# An antibody Fv against an Oscillibacter MgtE domain protein

## The starting design

The target is the magnesium transporter MgtE intracellular domain-containing protein from Oscillibacter, possibly a single domain of it.

Target sequence: MDDKTRQTINQLNQDPATVQRLLTSQDGRRLVEMMTQANGGAAMQQAAMSAMRGDSARITQMINQLMQSPEGAALVERINQATQK

Starting Fv: VH: EVQLQESGPSLVKPSQTLSLTCSVTGDSESTDYWSWIRKFPGNKLEYMGYILRSGKTKYHPSLKSRISITRDTSKNQYYLQLNSVTTEDTATYYCARNGLDYWGQGTSVTVSS VL: DIVLTQSPATLSVTPGDSVSLSCRASQSVYKSLHWYQQKSHESPRLLIKYASELFSGIPSRFSGSGSGTDFTLSINSVETEDFGMYFCQQSNNGPLTFGGGTKLEIK

Modelled complex:
Amino acid sequence: MDDKTRQTINQLNQDPATVQRLLTSQDGRRLVEMMTQANGGAAMQQAAMSAMRGDSARITQMINQLMQSPEGAALVERINQATQK
Amino acid sequence: EVQLQESGPSLVKPSQTLSLTCSVTGDSESTDYWSWIRKFPGNKLEYMGYILRSGKTKYHPSLKSRISITRDTSKNQYYLQLNSVTTEDTATYYCARNGLDYWGQGTSVTVSS
Amino acid sequence: DIVLTQSPATLSVTPGDSVSLSCRASQSVYKSLHWYQQKSHESPRLLIKYASELFSGIPSRFSGSGSGTDFTLSINSVETEDFGMYFCQQSNNGPLTFGGGTKLEIK
């Protein structure tokens, strides 16, 4: 996982307003869709619940897997740019 | 409408470098990455690699030592360079955007002495 | 690398027949499996995304199903314009790979 993606995850952990904007954006909805397609709804729900309790390890693993495809890599780059200065 | 067109030599000698250009017209800001794909005699397709809007690339592992994908954003052109070609590189070469929803027409390349 | 095995290699049919084309992956690709058509002297054309999502502008006689390792492209009432090659492609794991293709030809 590259430094920009790690920085984005850290920022989102500390900023609920930015998380809400991401989840309602086109890119955020696409991210959730792709992760759900790759991992299944139950696994995604469990990972989301863990992240809400402050454990983002499973979500991070899912993002690393997603980035193995060009579509996933491009999506993560767009999200990083939208969330960083 | 987005259109992609491949161009380059149709004949390359073994050990030379194959250089192809993908020219894009009607480009839109929705395009996130560009790919190179080739089709061998016998209808076998191989995904060669891609370049993201950021310029980051990823290549098929079997080609990694001899492939380069680059771009010139001012010309809307994307380039494939394949070094040290052999007759096994004879194929039709395509460029495509995003989830391969638009492909160029393809350009036939023969590697022969 | 994930190997995609398409069967049959050739399918000879009469226009009006309904057909199913198979793509089997060597390991799970979940729903990250896509279908393309390539007619003679044309570039490949995307038909189905993510196993079952019909791409814009593709006739509804095309449909896709499956997940994991077994996938099917169905053509309901084949038309003369449908003859050509059909390829599956996975995008779950690098390197991205294509199947060997199924040729749909007139009987």

All structures, and the effect of every sequence change, are computed rather than measured. Numbering is sequential along each chain. Binder residues carry VH or VL, and unprefixed residues belong to the target.

VH lies along the target helix running from Pro70 to Arg78. VH Tyr33, Tyr50 and Leu52 cover its surface, while VH Asp32 and Lys56 form salt bridges. VL reaches Gln37, Ala38, Gln65 and Glu71. Each round modifies the baseline, the best design so far.

## The Pro70 helix and Gln37

In round 1, the VH L52K + VL K31L variant is predicted to bind the target far worse. No reliable pose emerges. VH Leu52 rests on Ala73, Ala74 and Glu77, whereas VL Lys31 only grazes Gln37, so a charge on the alanine patch is the likelier cause.

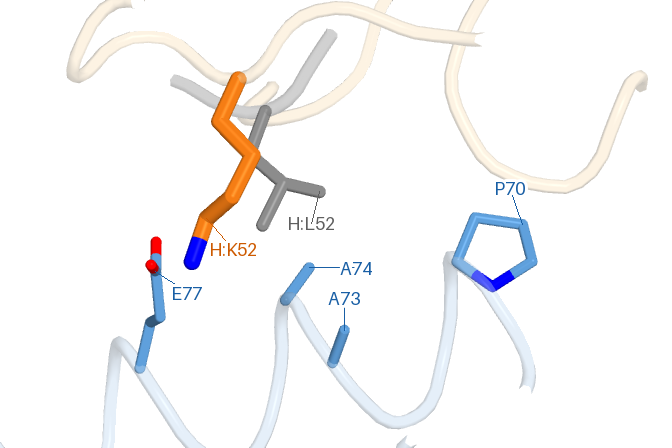
VH L52K overlaid on the earlier pose near Ala73, Ala74 and Glu77, with the old side chain gray, the new one orange and target residues blue. These views use one predicted model apiece and draw its polar contacts as dashes; the text goes by what most predictions agree on, which may be fewer bonds.

Computed for VH Y33K + VL Y50I in round 2: much weaker binding. Again the model finds no convincing placement. The pair removes one ring lying against Pro70 and Glu71 and another that contacts Gln37 and hydrogen-bonds to Glu71; either loss could matter.

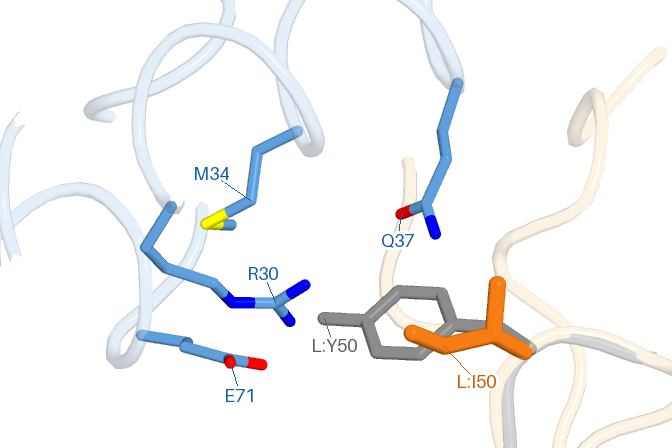
VL Y50I overlaid on the earlier pose near Gln37 and Glu71.

Predicted affinity following VH Y33W + VL S91T in round 3 turns out higher. The larger VH Trp33 keeps Pro70 and Glu71 and adds Ala74, and VL Tyr50 now leans on Glu71. VL Thr91, like the serine, just brushes Ser69. Broader helix coverage may explain the gain, and both substitutions enter the baseline.

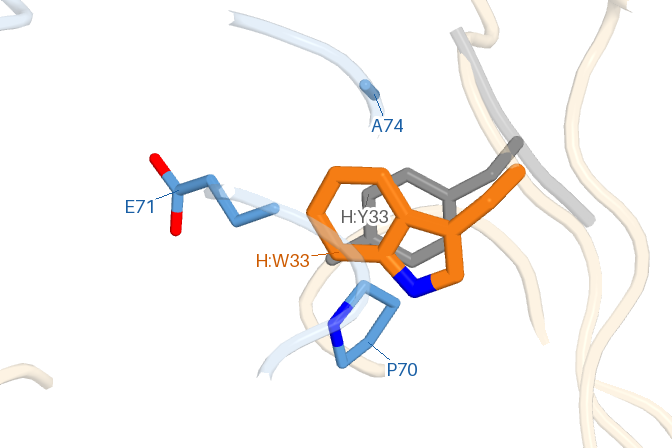
VH Y33W with Pro70, Glu71 and Ala74.

## The rim of the interface

In round 4, the VL K31L + G94Y variant is expected to bind about as well as the baseline, which stands. VL Leu31 gains packing and a backbone hydrogen bond with Gln37. VL Tyr94 retains the glycine's backbone bond to Gln68 and adds packing there. Tolerance of K31L here further implicates VH L52K in round 1.

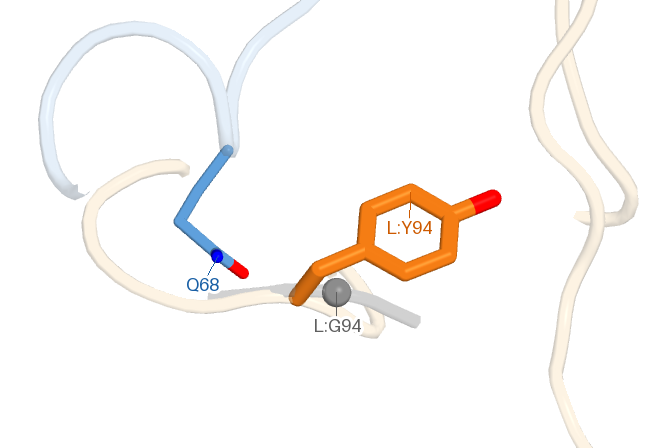
VL G94Y with Gln68.

Computed for VH S54N + VL Y30T in round 5: essentially unaltered binding. VH Asn54 preserves the serine's hydrogen bond to Glu77 and adds packing, while VL Thr30 keeps Ala38 but loses Asn39. Both positions seem tolerant, or the effects cancel. Neither substitution is kept.

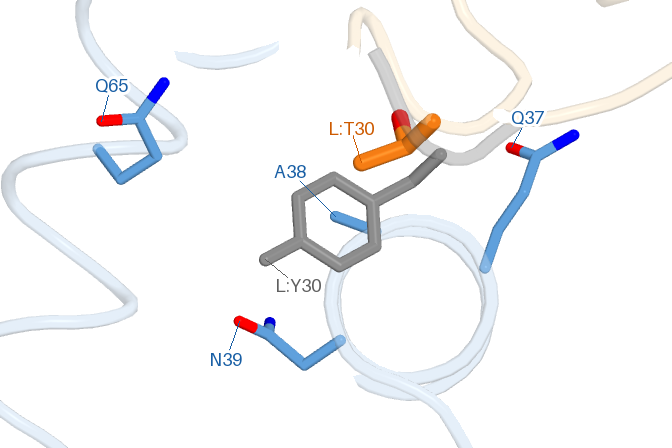
VL Y30T with Ala38 and Asn39.

## Around Pro70

Modelled affinity following VH Y50A + VL N92G in round 6 is lower, so the baseline holds. VH Ala50 still meets Pro70, and VH Tyr47 and Leu52 join it, but they may substitute poorly for a tyrosine ring against the proline. VL Gly92 trades faint contacts for a backbone hydrogen bond to Gln65.

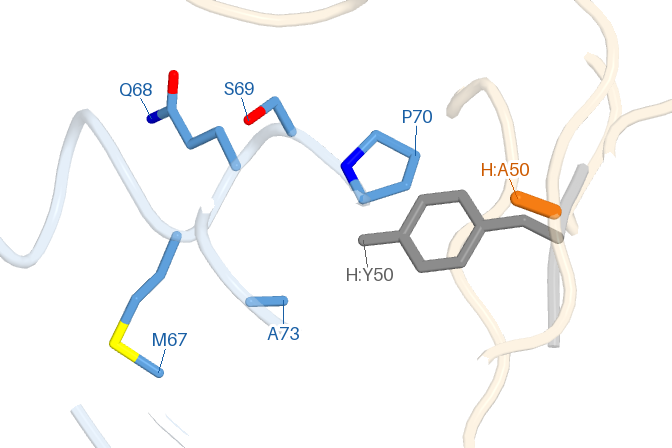
VH Y50A with Pro70 and its neighbours.

In round 7, the VH W33L + Y50F variant is predicted to bind far worse and is dropped. VH Leu33 keeps Pro70 but loses Glu71 and Ala74. VH Phe50 contacts Pro70 and now Ala73, but lacks the hydroxyl. The contributions of the two changes cannot be separated.

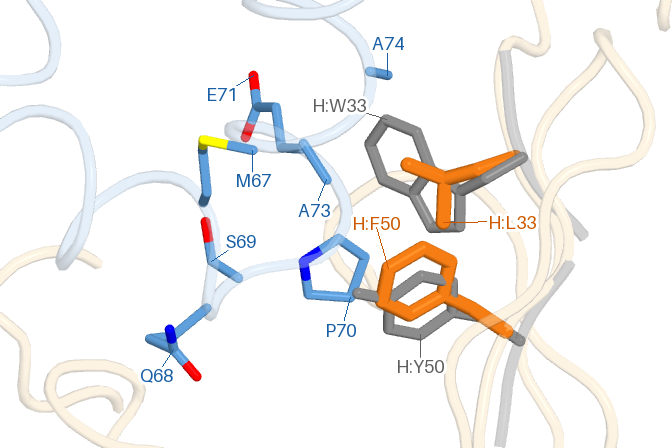
VH W33L + Y50F with Pro70, Glu71, Ala73 and Ala74.

## CDR-L2 and neighbouring loops

Computed for VL S52K + E53K in round 8: about the same binding, leaving the baseline in place. VL position 52 makes no lasting contact either way. VL Glu53 sits near Glu33, but its lysine replacement sits near Arg30, apparently exchanging one repulsion for another.

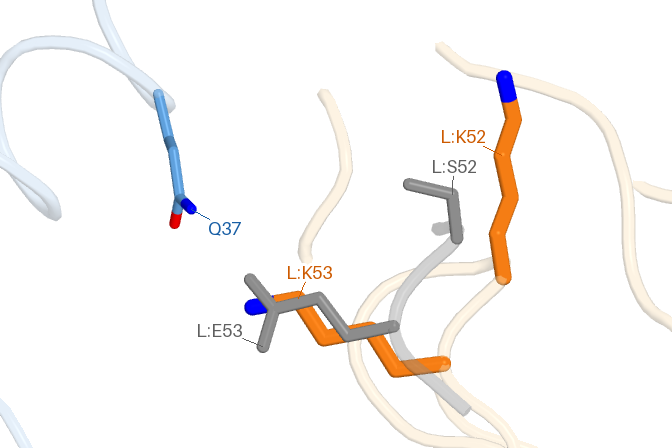
VL S52K + E53K with Gln37.

Predicted affinity following VL E53H + T91Y in round 9 is far lower, and the pair is discarded. VL His53 escapes the like-charge pairing but makes no stable contact. VL Tyr91 presses on Glu71, and VL Tyr50 loses its packing there. The ring may crowd a space where threonine only skims Ser69.

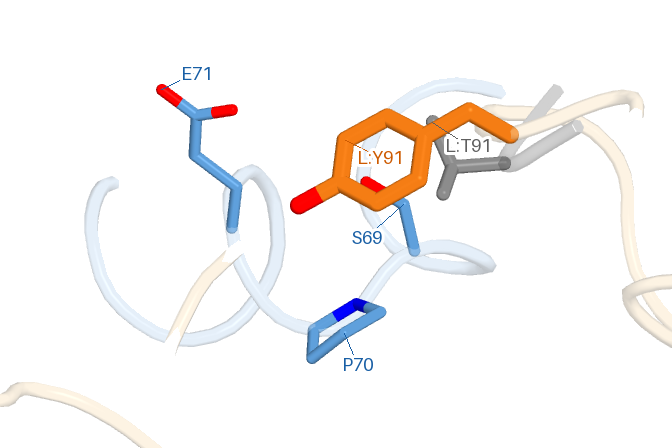
VL T91Y with Ser69, Pro70 and Glu71.

In round 10, the VL K31R + E53Y variant is predicted to bind better. Where lysine grazed Gln37, VL Arg31 hydrogen-bonds to the backbones of Gln37 and Ala38 and lies against Ala38 and Asn39. Uncharged VL Tyr53 rests on Gln37, removing the repulsion with Glu33. VL Tyr30 shifts from Ala38 to Gln65, and VL Tyr50 releases Glu71, which forms a salt bridge with VL Lys49. Either substitution could drive the gain, and both join the baseline.

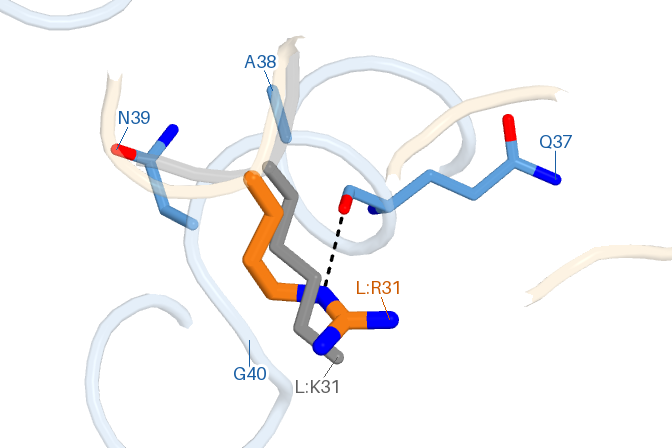
VL K31R with Gln37, Ala38, Asn39 and Gly40, the old binder overlaid on the new pose.

## The Gln65 to Pro70 segment

Computed for VL T91I + N93P in round 11: much weaker binding, so neither is kept. VL Ile91 contacts Ser69, as the baseline threonine now does. VL Pro93 loses the asparagine's faint contact with Gln68, and the backbone bond from VL Gly94 to Gln68 disappears. Proline may distort the loop, or isoleucine may crowd it.

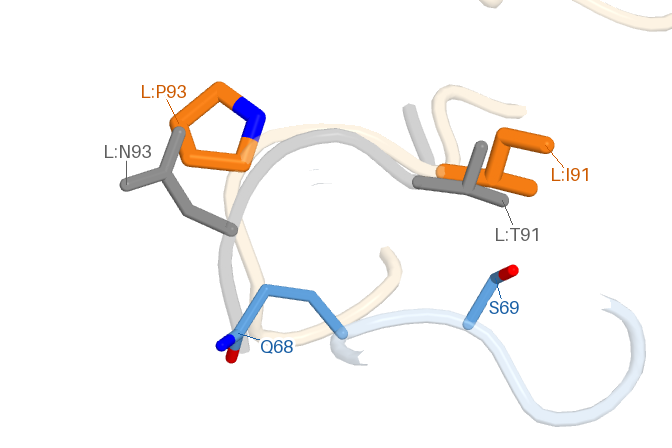
VL T91I + N93P with Gln68 and Ser69.

Expected affinity following VH Y50N + VL T91F in round 12 is far lower, and the baseline stays. The new residues still meet Pro70 and Ser69, respectively, but VL Lys49 loses its bridge to Glu71 and VH Lys56 switches from Asp2 to Glu77. Extra bulk at VL 91 and the missing VH tyrosine are both plausible causes.

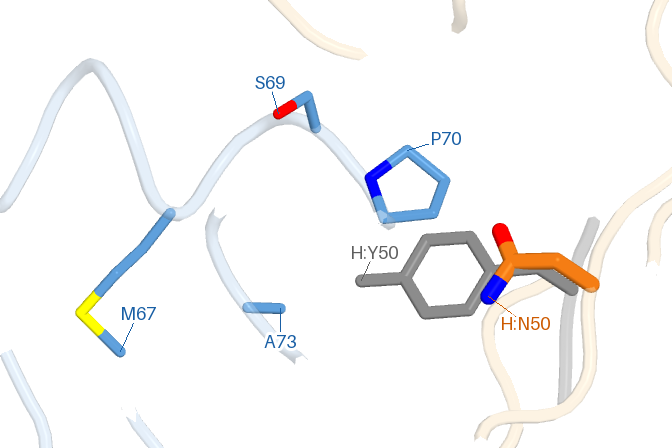
VH Y50N with Ser69, Pro70 and Ala73.

In round 13, the VH W33G + VL S32Q variant is predicted to bind better and becomes the baseline. VH Gly33 gives up the tryptophan's contacts with Pro70 and Glu71, while VH Asn98 picks up Pro70. VL Gln32 packs against Ala38, which serine hardly reached, and hydrogen-bonds to the Gln65 backbone. The longer amide plausibly helps by spanning two helices. VH 33 evidently needs no ring in this setting.

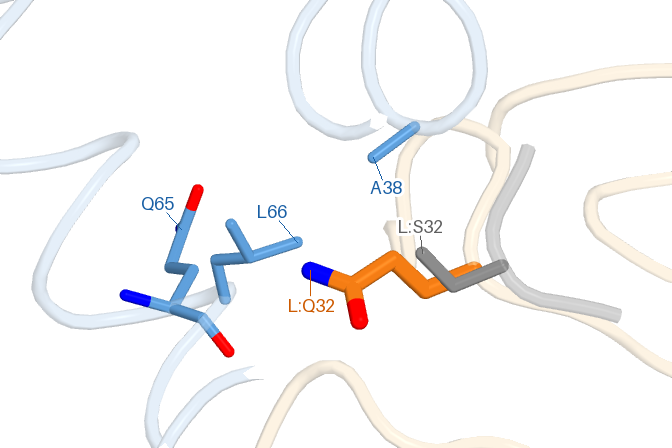
VL S32Q with Ala38, Gln65 and Leu66.

## The Gln37 to Asn39 turn and Gln68

Computed for VL R31T + N92T in round 14: weaker binding, so the baseline holds. VL Thr31 hydrogen-bonds to the backbone from Gln37 to Asn39 but loses arginine's packing across those residues. VL Thr92 meets Gln65 as asparagine did, which suggests the lost packing is the cost.

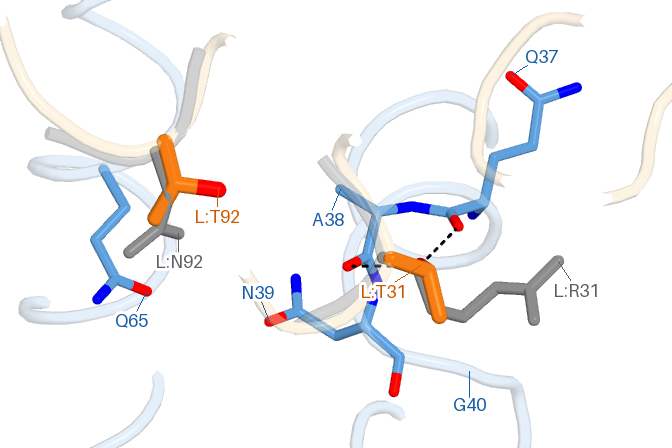
VL R31T + N92T with Gln37, Ala38, Asn39 and Gln65.

Modelled affinity following VL R31T + T91L in round 15 is far lower, and the pair is dropped. VL Leu91 keeps Ser69, but VL Thr31 now scarcely reaches Ala38, and VL Tyr30, Gln32 and Asn92 lose contacts with Gln65. The steeper fall than in round 14 suggests that leucine pushes VL out of position.

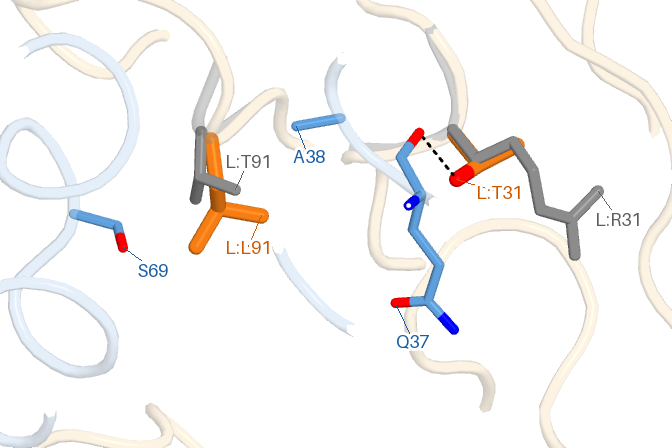
VL R31T + T91L with Gln37, Ala38 and Ser69, the old binder overlaid on the new pose.

In round 16, the VH S35T + K58R variant is expected to bind about as well and is not adopted. VH Thr35 brushes Pro70 as serine did, and VH Arg58 keeps lysine's hydrogen bond to Gln68, consistent with two conservative exchanges.

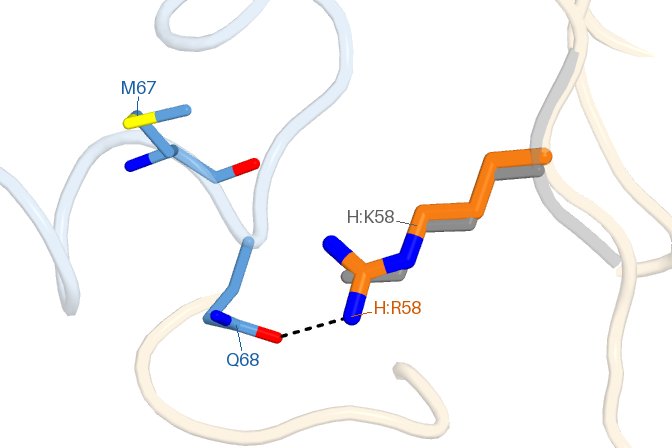
VH K58R with Met67 and Gln68.

## The final design

The round 13 design is the best overall. It differs from the start by VH Y33G and VL K31R + S32Q + E53Y + S91T, and is predicted to bind far better, with a confidently modelled interface.

Final Fv: VH: EVQLQESGPSLVKPSQTLSLTCSVTGDSESTDGWSWIRKFPGNKLEYMGYILRSGKTKYHPSLKSRISITRDTSKNQYYLQLNSVTTEDTATYYCARNGLDYWGQGTSVTVSS VL: DIVLTQSPATLSVTPGDSVSLSCRASQSVYRQLHWYQQKSHESPRLLIKYASYLFSGIPSRFSGSGSGTDFTLSINSVETEDFGMYFCQQTNNGPLTFGGGTKLEIK

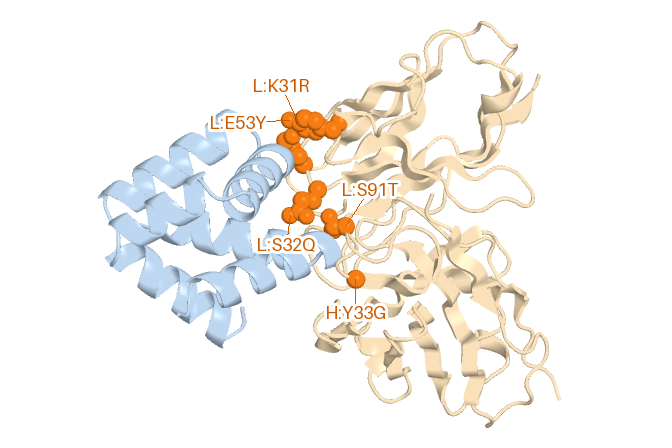
The final complex, with the target pale blue, the binder pale orange and side chains that differ from the start as orange spheres.

## What the target wants

Substitutions came in pairs, so preferences at single positions are inferences. On the Pro70 helix, the predictions favor tyrosine at VH 50 against Pro70 and hydrophobic VH Leu52 over Ala73 and Ala74. Polar partners surround them: VH Asp32 for Arg78, VH Ser54 or Asn54 for Glu77, VH Lys56 for Asp2, VH Lys58 or Arg58 for Gln68, and VL Lys49 for Glu71.

Across Gln37 to Asn39 and Gln65, they favor long side chains that both pack and hydrogen-bond to the backbone, namely VL Arg31 and Gln32. Tyrosines at VL 50 and 53 cover Gln37. VL 91 is best kept small and polar beside Ser69, with CDR-L3 able to bond to Gln68.

The predictions disfavor replacing VH Tyr50, putting lysine on the alanine patch, shortening VL Arg31 to threonine, and placing proline at VL 93 or anything larger than threonine at VL 91. Either charge at VL 53 meets a like charge on the target. VH 33 depends on context, since both tryptophan and glycine appear in designs with improved predicted binding.